A cysteine sits midway along a strand of the target, its backbone open to hydrogen bonding from a partner. The target is a DUF3037 domain-containing protein from Burkholderiales, possibly one domain of it, and the binder is a nanobody. All structures and binding outcomes here come from a model, and none has been measured.

Target sequence: MTALPESSLRYDYAIVRVVPRVERGEFMNVGVIVLCGPANFLACSFEYNRDRLRALDPQLDMDMLDNSLNAFRSACVKGDNSNSRSLRNVFDFLVATRSAVLQVSPVHSGFSRQIDTVVESLMARFVRLP

Starting nanobody: EVQLVESGGGLVQPGGSLRLSCAASGFTVKDYIMAWFRQAPGKEREGVSGIFSGAGSTYYADSVKGRFTISSDNAKNTVYLQMNSLRPEDTAVYYCARSNYGGLRLLLSSYFDYWGKGTLVTVSS

Predicted complex (target, then binder):
Amino acid sequence: MTALPESSLRYDYAIVRVVPRVERGEFMNVGVIVLCGPANFLACSFEYNRDRLRALDPQLDMDMLDNSLNAFRSACVKGDNSNSRSLRNVFDFLVATRSAVLQVSPVHSGFSRQIDTVVESLMARFVRLP
Amino acid sequence: EVQLVESGGGLVQPGGSLRLSCAASGFTVKDYIMAWFRQAPGKEREGVSGIFSGAGSTYYADSVKGRFTISSDNAKNTVYLQMNSLRPEDTAVYYCARSNYGGLRLLLSSYFDYWGKGTLVTVSS
């Protein structure tokens, strides 16, 4: 008996960055956002080390940063809770984010047989240090 | 320190009701996805309901839709699960959990970073 083939789904992702001073071009990765339309999947995750961010910019307003990340997460959750046709629109809106402290990397693509593991994998690779 | 403390479990007859509470400290519940999971003897832990009150969004597993209601009181930093029309199949240890993810349909236990100790709900005659 042949098992059904496990489908490998294409996903798009971007890295969310804290950019304390846009003119200096310095940043730190603090999160990811992932879209997989075929799986009706939109999710994000954020994590940062306060000491590293303070070393990058001692004057960084951490409350403003946290509020910006919470707004990003809120938009992602609201989009995920809607029908699947709107997920691309939410993703495209979020990856175009330009705020006082946040920017998003170029969009990249990958493939996965287990889409629910992708966010953690990207966080481990691009956001967490050790 | 992040802590989650569940309460409100107990023994109840089929058709009865219970209200579970999850008191949170060390963070603000409205800024995170909060969820209830349950684990019956011999079964895997499963997601029951989730809430992201900052976005006004809720989610329910099909098995509990129409019977359970998740809510939060952000002033008390507490999440609730109102369980009505309880069935023997609802017997389980119920866990409160927090996720820093942005996606409610991701009620998979691996996405939750902090967990309470659980509160036992027994539905039996």

Numbering runs sequentially along each chain, not by an antibody scheme. The cysteine is C44, in the strand spanning N40 to E47. The site also includes helical residues from N70 to N81 and from D116 to E120. The nanobody's CDR3 reaches all three regions, while CDR1 and CDR2 meet the one around R73. Each mutant is made from the best design so far and compared with it.

## Mutant 1: D31Q

Binder D31, in CDR1, rests against target N70 and hydrogen bonds to R73 through its backbone. Lengthened to a neutral glutamine, it gives a poorer predicted binder. The model cannot place this mutant reliably, but the aspartate's charge may be useful so near an arginine.

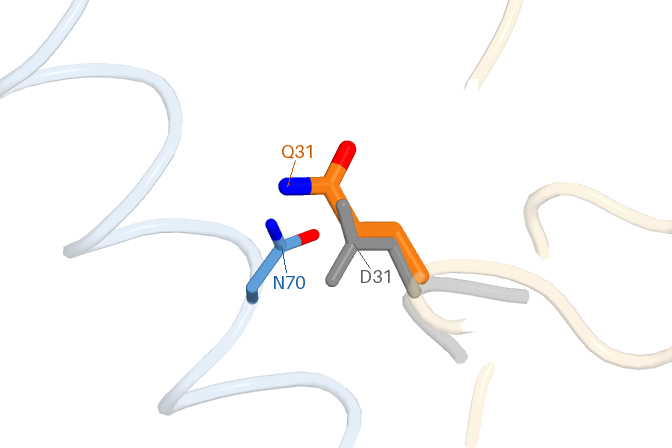
D31Q near target N70, with the old side chain in gray, the new one in orange and the target in blue. These views use one predicted model apiece and draw its polar contacts as dashes; the text goes by what most predictions agree on, which may be fewer bonds.

## Mutant 2: G103D

G103, in CDR3, only grazes target L42, V77 and D80. With aspartate here, the nanobody is far less likely to bind, by the model. No dependable pose emerges. A negative charge probably sits badly among hydrophobic residues and next to another aspartate.

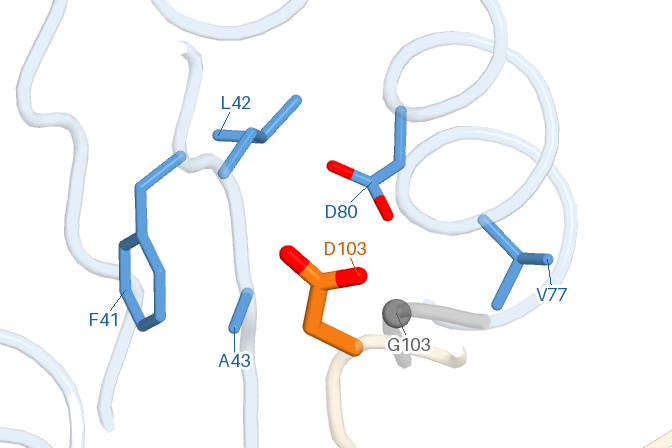
G103D with target F41, L42, A43, V77 and D80.

## Mutant 3: F52V

The ring of binder F52, in CDR2, lies against target R73, S74 and V77. Shrinking it to valine is predicted to destabilize the complex. The resulting arrangement is uncertain, though valine is likely too short to cover the same helical surface.

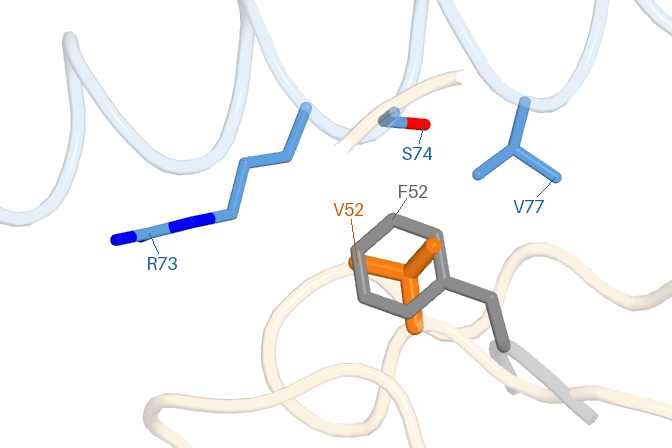
F52V beside target R73, S74 and V77.

## Mutant 4: Y101F

Y101, in CDR3, contacts target S45 and V119 and hydrogen bonds to E120. Phenylalanine removes only the hydroxyl, and the mutant is a much poorer predicted binder. Its position on the target is unresolved. The hydroxyl may help anchor the starting loop in a way that the ring alone cannot.

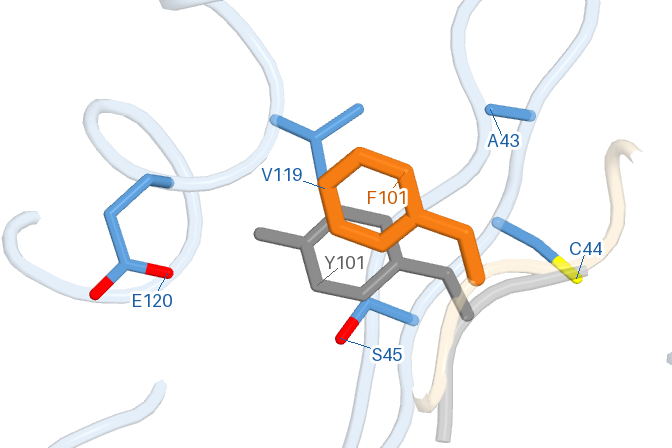
Y101F with target A43, C44, S45, V119 and E120.

## Mutant 5: N100T

In CDR3, N100 hydrogen bonds to the backbone of target F46, while its own backbone bonds to R73. Threonine makes binding less likely, by the model, and leaves the pose in doubt. Although polar, it is shorter and branched, and probably cannot reach the strand as the amide does.

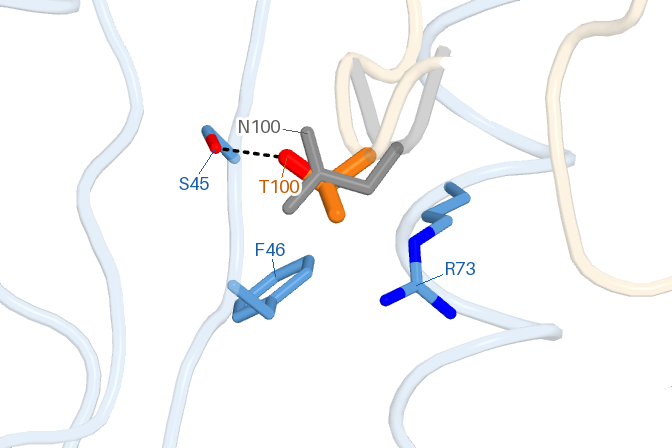
N100T near target S45, F46 and R73.

## Mutant 6: R105Y

R105, in CDR3, leans on target D80 and bonds to it through the binder backbone. Tyrosine is predicted to destabilize the complex greatly. There is no trustworthy structure to inspect, but a rigid ring may fit poorly where a flexible chain meets this polar patch. The starting nanobody remains the best design so far.

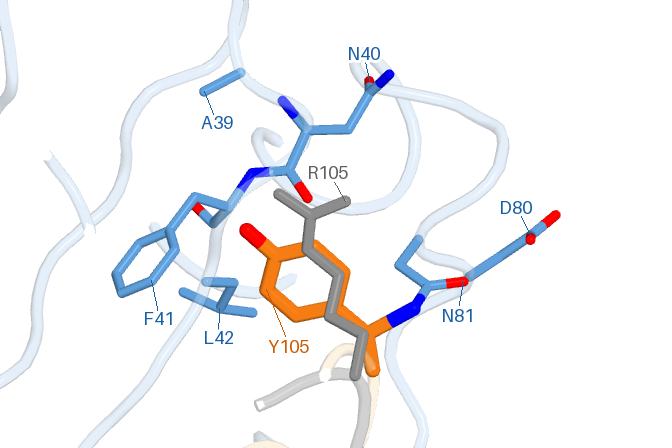
R105Y with target A39, N40, F41, L42, D80 and N81.

## Mutant 7: G103F

Phenylalanine replaces binder G103, which makes only glancing contact with target L42, V77 and D80. The result is a far better predicted binder and becomes the best design so far. The ring settles against target F41 and A43, while binder L106 loses its contact with F41. It seems to fill hydrophobic space that glycine leaves empty and that aspartate is ill suited to occupy.

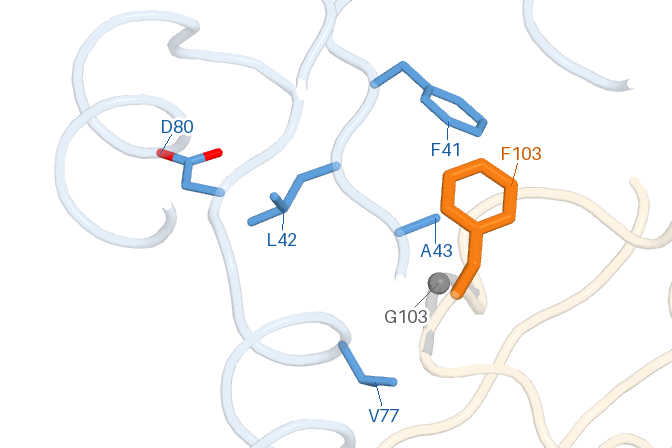
G103F among target F41, L42, A43, V77 and D80.

## Mutant 8: G102N

G102, in CDR3, forms a backbone-to-backbone hydrogen bond with target C44. Asparagine here, on the G103F background, leaves the nanobody much less likely to bind, by the model. No convincing complex forms. With the two backbones so close, there is probably little room for a side chain.

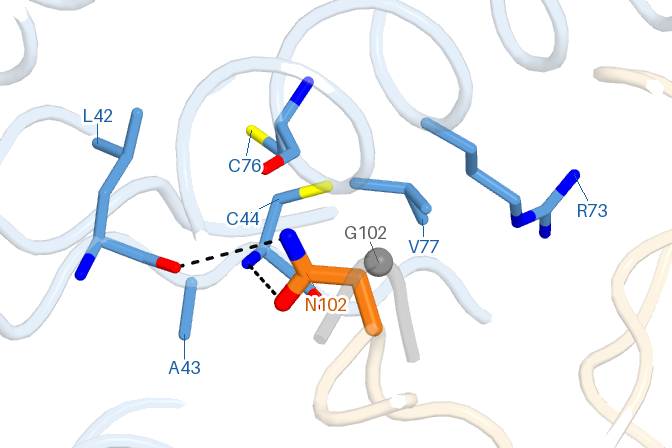
G102N with target L42, A43, C44, R73, C76 and V77.

## Mutant 9: L106R

In the G103F design, L106 of CDR3 has no lasting contact with the target. Changing it to arginine is predicted to stabilize the complex, and G103F/L106R is now the best design so far. R106 forms a salt bridge with target D116. The gain likely comes from giving an idle position the reach and charge to pair with that acid.

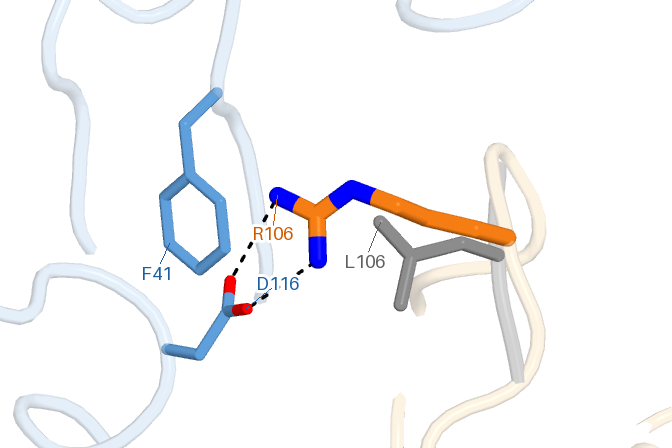
L106R near target F41 and D116.

## Mutant 10: A55Y

A55, in CDR2, touches target S74 and K78 in the best design so far. Tyrosine gives a far poorer predicted binder. It touches the same residues, so the contacts alone do not explain the drop. The ring may be too bulky for a spot this close to the helix.

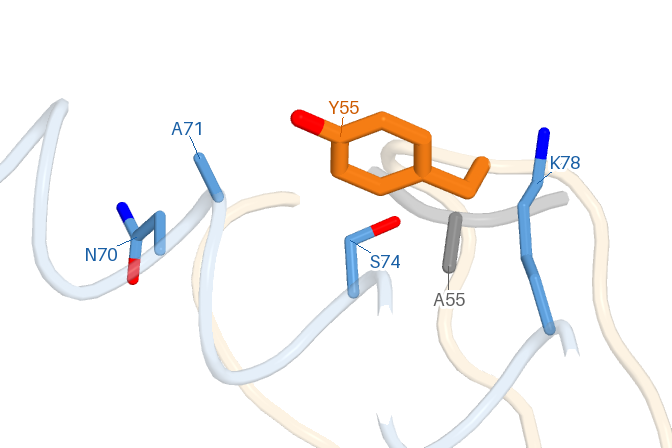
A55Y with target N70, A71, S74 and K78.

## Mutant 11: G102L

Leucine replaces binder G102, the backbone partner of target C44. The predicted effect is a large destabilization, and the model finds no reliable placement. A hydrophobic side chain fares as badly as the polar asparagine, which points to size as the problem.

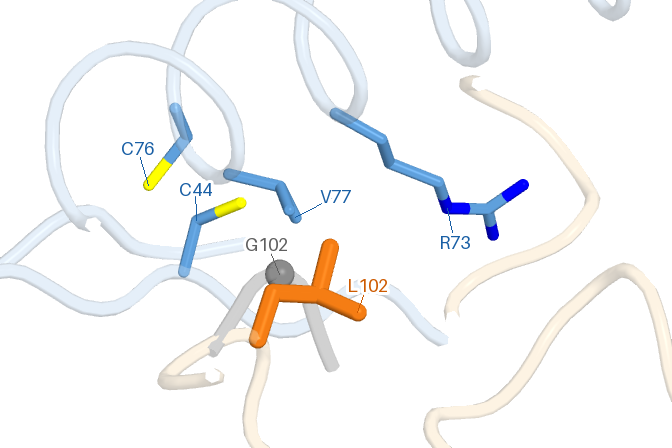
G102L beside target C44, R73, C76 and V77.

## Mutant 12: G102A

Alanine adds just a methyl to binder G102 where it bonds with target C44. This mutant is a poorer predicted binder, though less so than with asparagine or leucine. The C44 bond survives and A102 presses against target R73. Binder N100 loses its backbone bond to R73, while Y101 gains a bond to the backbone of target E120. Even a methyl appears to nudge the loop out of place.

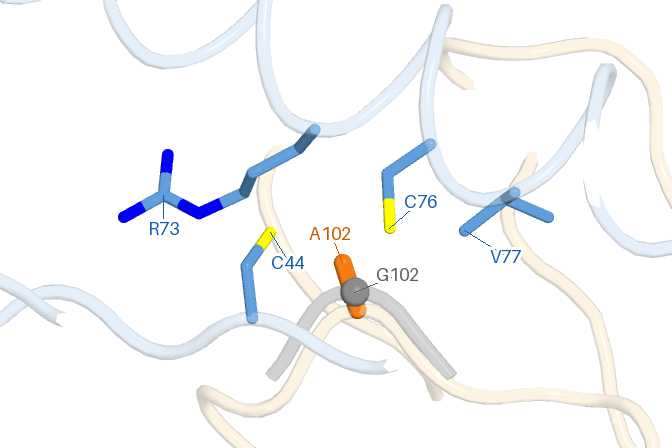
G102A with target C44, R73, C76 and V77.

## Mutant 13: F103V

Binder F103 lies against target F41 and A43. With valine in its place, the design is less likely to bind, by the model. V103 keeps A43 but loses F41. Binder R106 picks up contact with F41 and a bond to the backbone of target A39, which apparently does not make up for the missing ring.

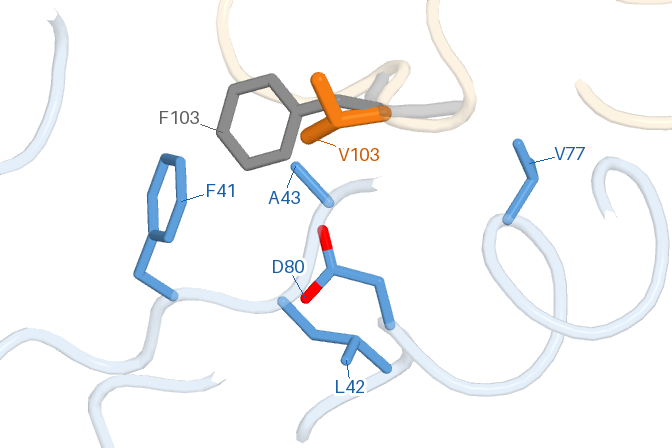
F103V with target F41, L42, A43, V77 and D80.

## Mutant 14: A55L

Leucine replaces the small binder A55 next to target S74 and K78. The edit is predicted to destabilize the complex sharply. L55 keeps those neighbors and adds V77. Elsewhere, the backbones of binder D31 and L104 bond to target R73 and D80 respectively, and F103 touches D80. These added contacts do not account for the loss, but together with tyrosine the result suggests that bulk here disturbs the fit.

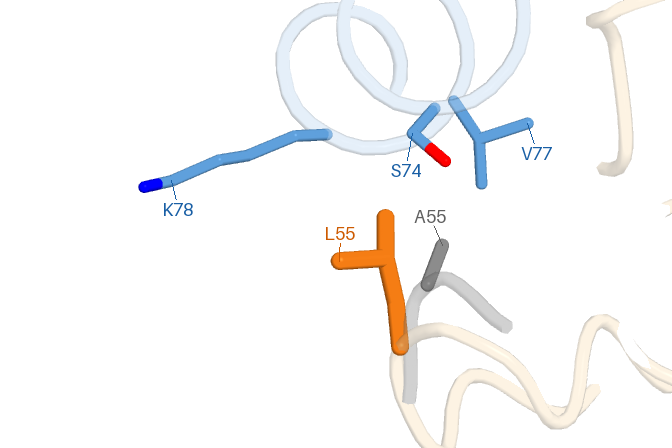
A55L beside target S74, V77 and K78.

## Mutant 15: Y101E

In the best design so far, binder Y101 contacts target S45 and V119, without its earlier bond to E120. Glutamate makes a much poorer predicted binder, with no settled pose. It removes the ring and probably brings a negative charge near E120. Taken with Y101F, this suggests that the site prefers both the ring and its neutral hydroxyl.

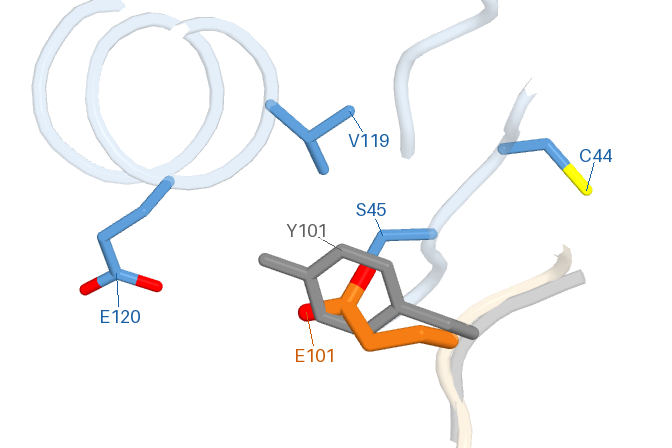
Y101E with target C44, S45, V119 and E120.

## Mutant 16: R105N

Binder R105 now lies along target D80, forming a salt bridge and a hydrogen bond from its own backbone, and it also bonds to the backbones of N40 and D80. Asparagine leaves predicted binding essentially unchanged, and the edit is not carried forward. N105 instead touches target N81 and hydrogen bonds to it. The salt bridge seems dispensable when another polar contact is available.

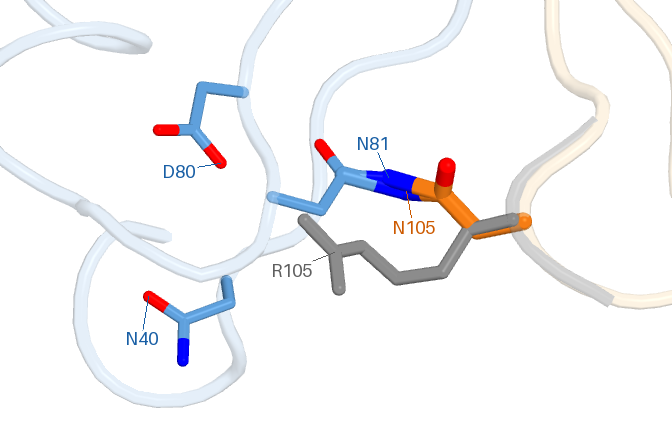
R105N near target N40, D80 and N81.

## Mutant 17: F103L

Leucine replaces the binder's F103 ring against target F41 and A43. By the model, this mutant is less likely to bind. L103 retains both neighbors. Binder A55 gains contact with target V77, the D31 backbone bonds to R73, and R106 bonds to the backbone of A39. None of this explains the decline, though a flat ring may fill the space more closely than a branched chain.

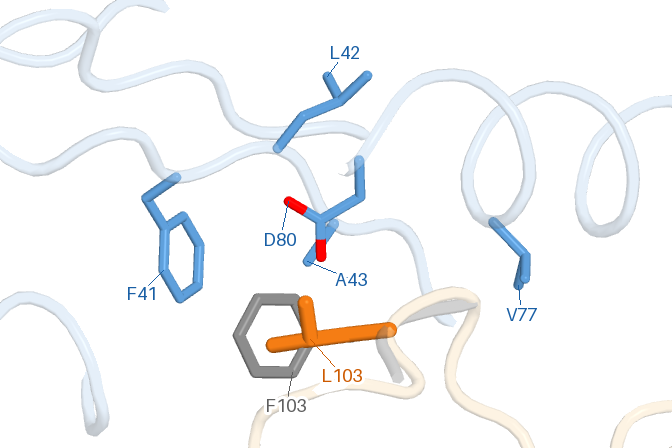
F103L among target F41, L42, A43, V77 and D80.

## Mutant 18: R105Y

Tyrosine is tried at binder R105 on the G103F/L106R background, where the arginine engages target N40 and D80. The mutant is a far poorer predicted binder, as it is on the starting background. Y105 touches target V77 and N81 and bonds to the V77 backbone, and binder A55 also meets V77. Since asparagine gives up D80 at no apparent cost, the ring's bulk or shape is a likelier cause than the lost charge.

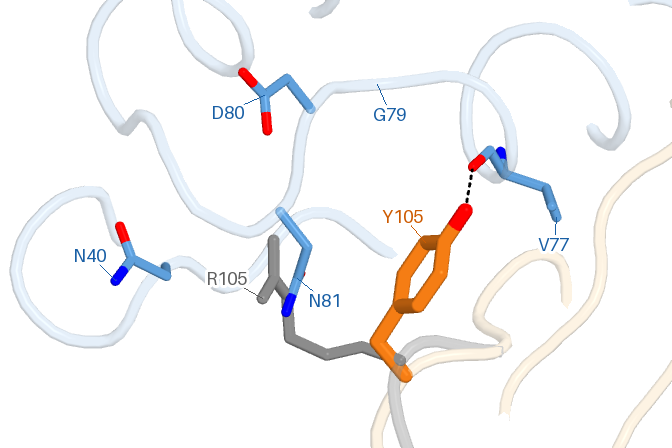
R105Y with target N40, V77, G79, D80 and N81.

## What this target wants

The best design overall is G103F/L106R, a far better predicted binder than the starting nanobody, with a confidently modelled interface.

Final nanobody: EVQLVESGGGLVQPGGSLRLSCAASGFTVKDYIMAWFRQAPGKEREGVSGIFSGAGSTYYADSVKGRFTISSDNAKNTVYLQMNSLRPEDTAVYYCARSNYGFLRRLLSSYFDYWGKGTLVTVSS

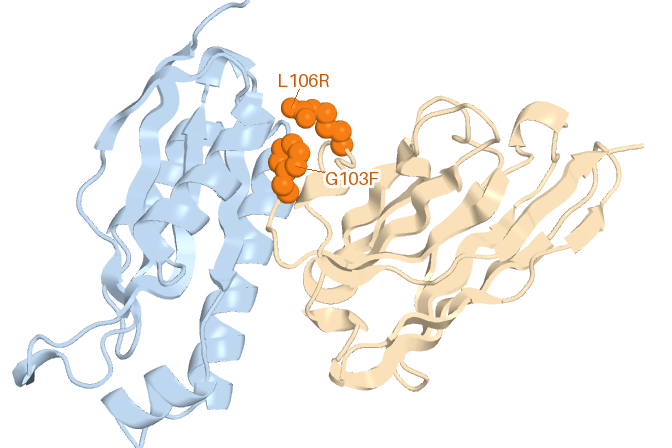
The final complex, with the target in pale blue, the binder in pale orange and the changed side chains F103 and R106 as orange spheres.

CDR3 carries most of the interface. The predictions favor phenylalanine at binder position 103, against target F41 and A43, over the smaller leucine and valine. They favor glycine at 102, where the backbone meets C44. Before it, N100 bonds to target S45, F46 and R73, and Y101 lies against S45 and V119; even conservative replacements of these two fare worse in the starting design.

Toward the target's acids, the predictions favor arginine at 106 to pair with D116, and either arginine or asparagine at 105, near D80 and N81. Binder L108 and Y111 also contact D116, and L104 contacts V77, but these positions are untested. Along the helix bearing R73 to K78, the preferred residues are a ring at binder position 52 and a small alanine at 55, with aspartate favored over glutamine at 31.

The predictions argue against any side chain at 102, bulk at 55, acids at 101 or 103, and tyrosine at 105. Extra contacts alone do not make a better predicted binder here: the gains come from a ring on a hydrophobic patch and a positive charge beside an acid, both at positions that were doing little.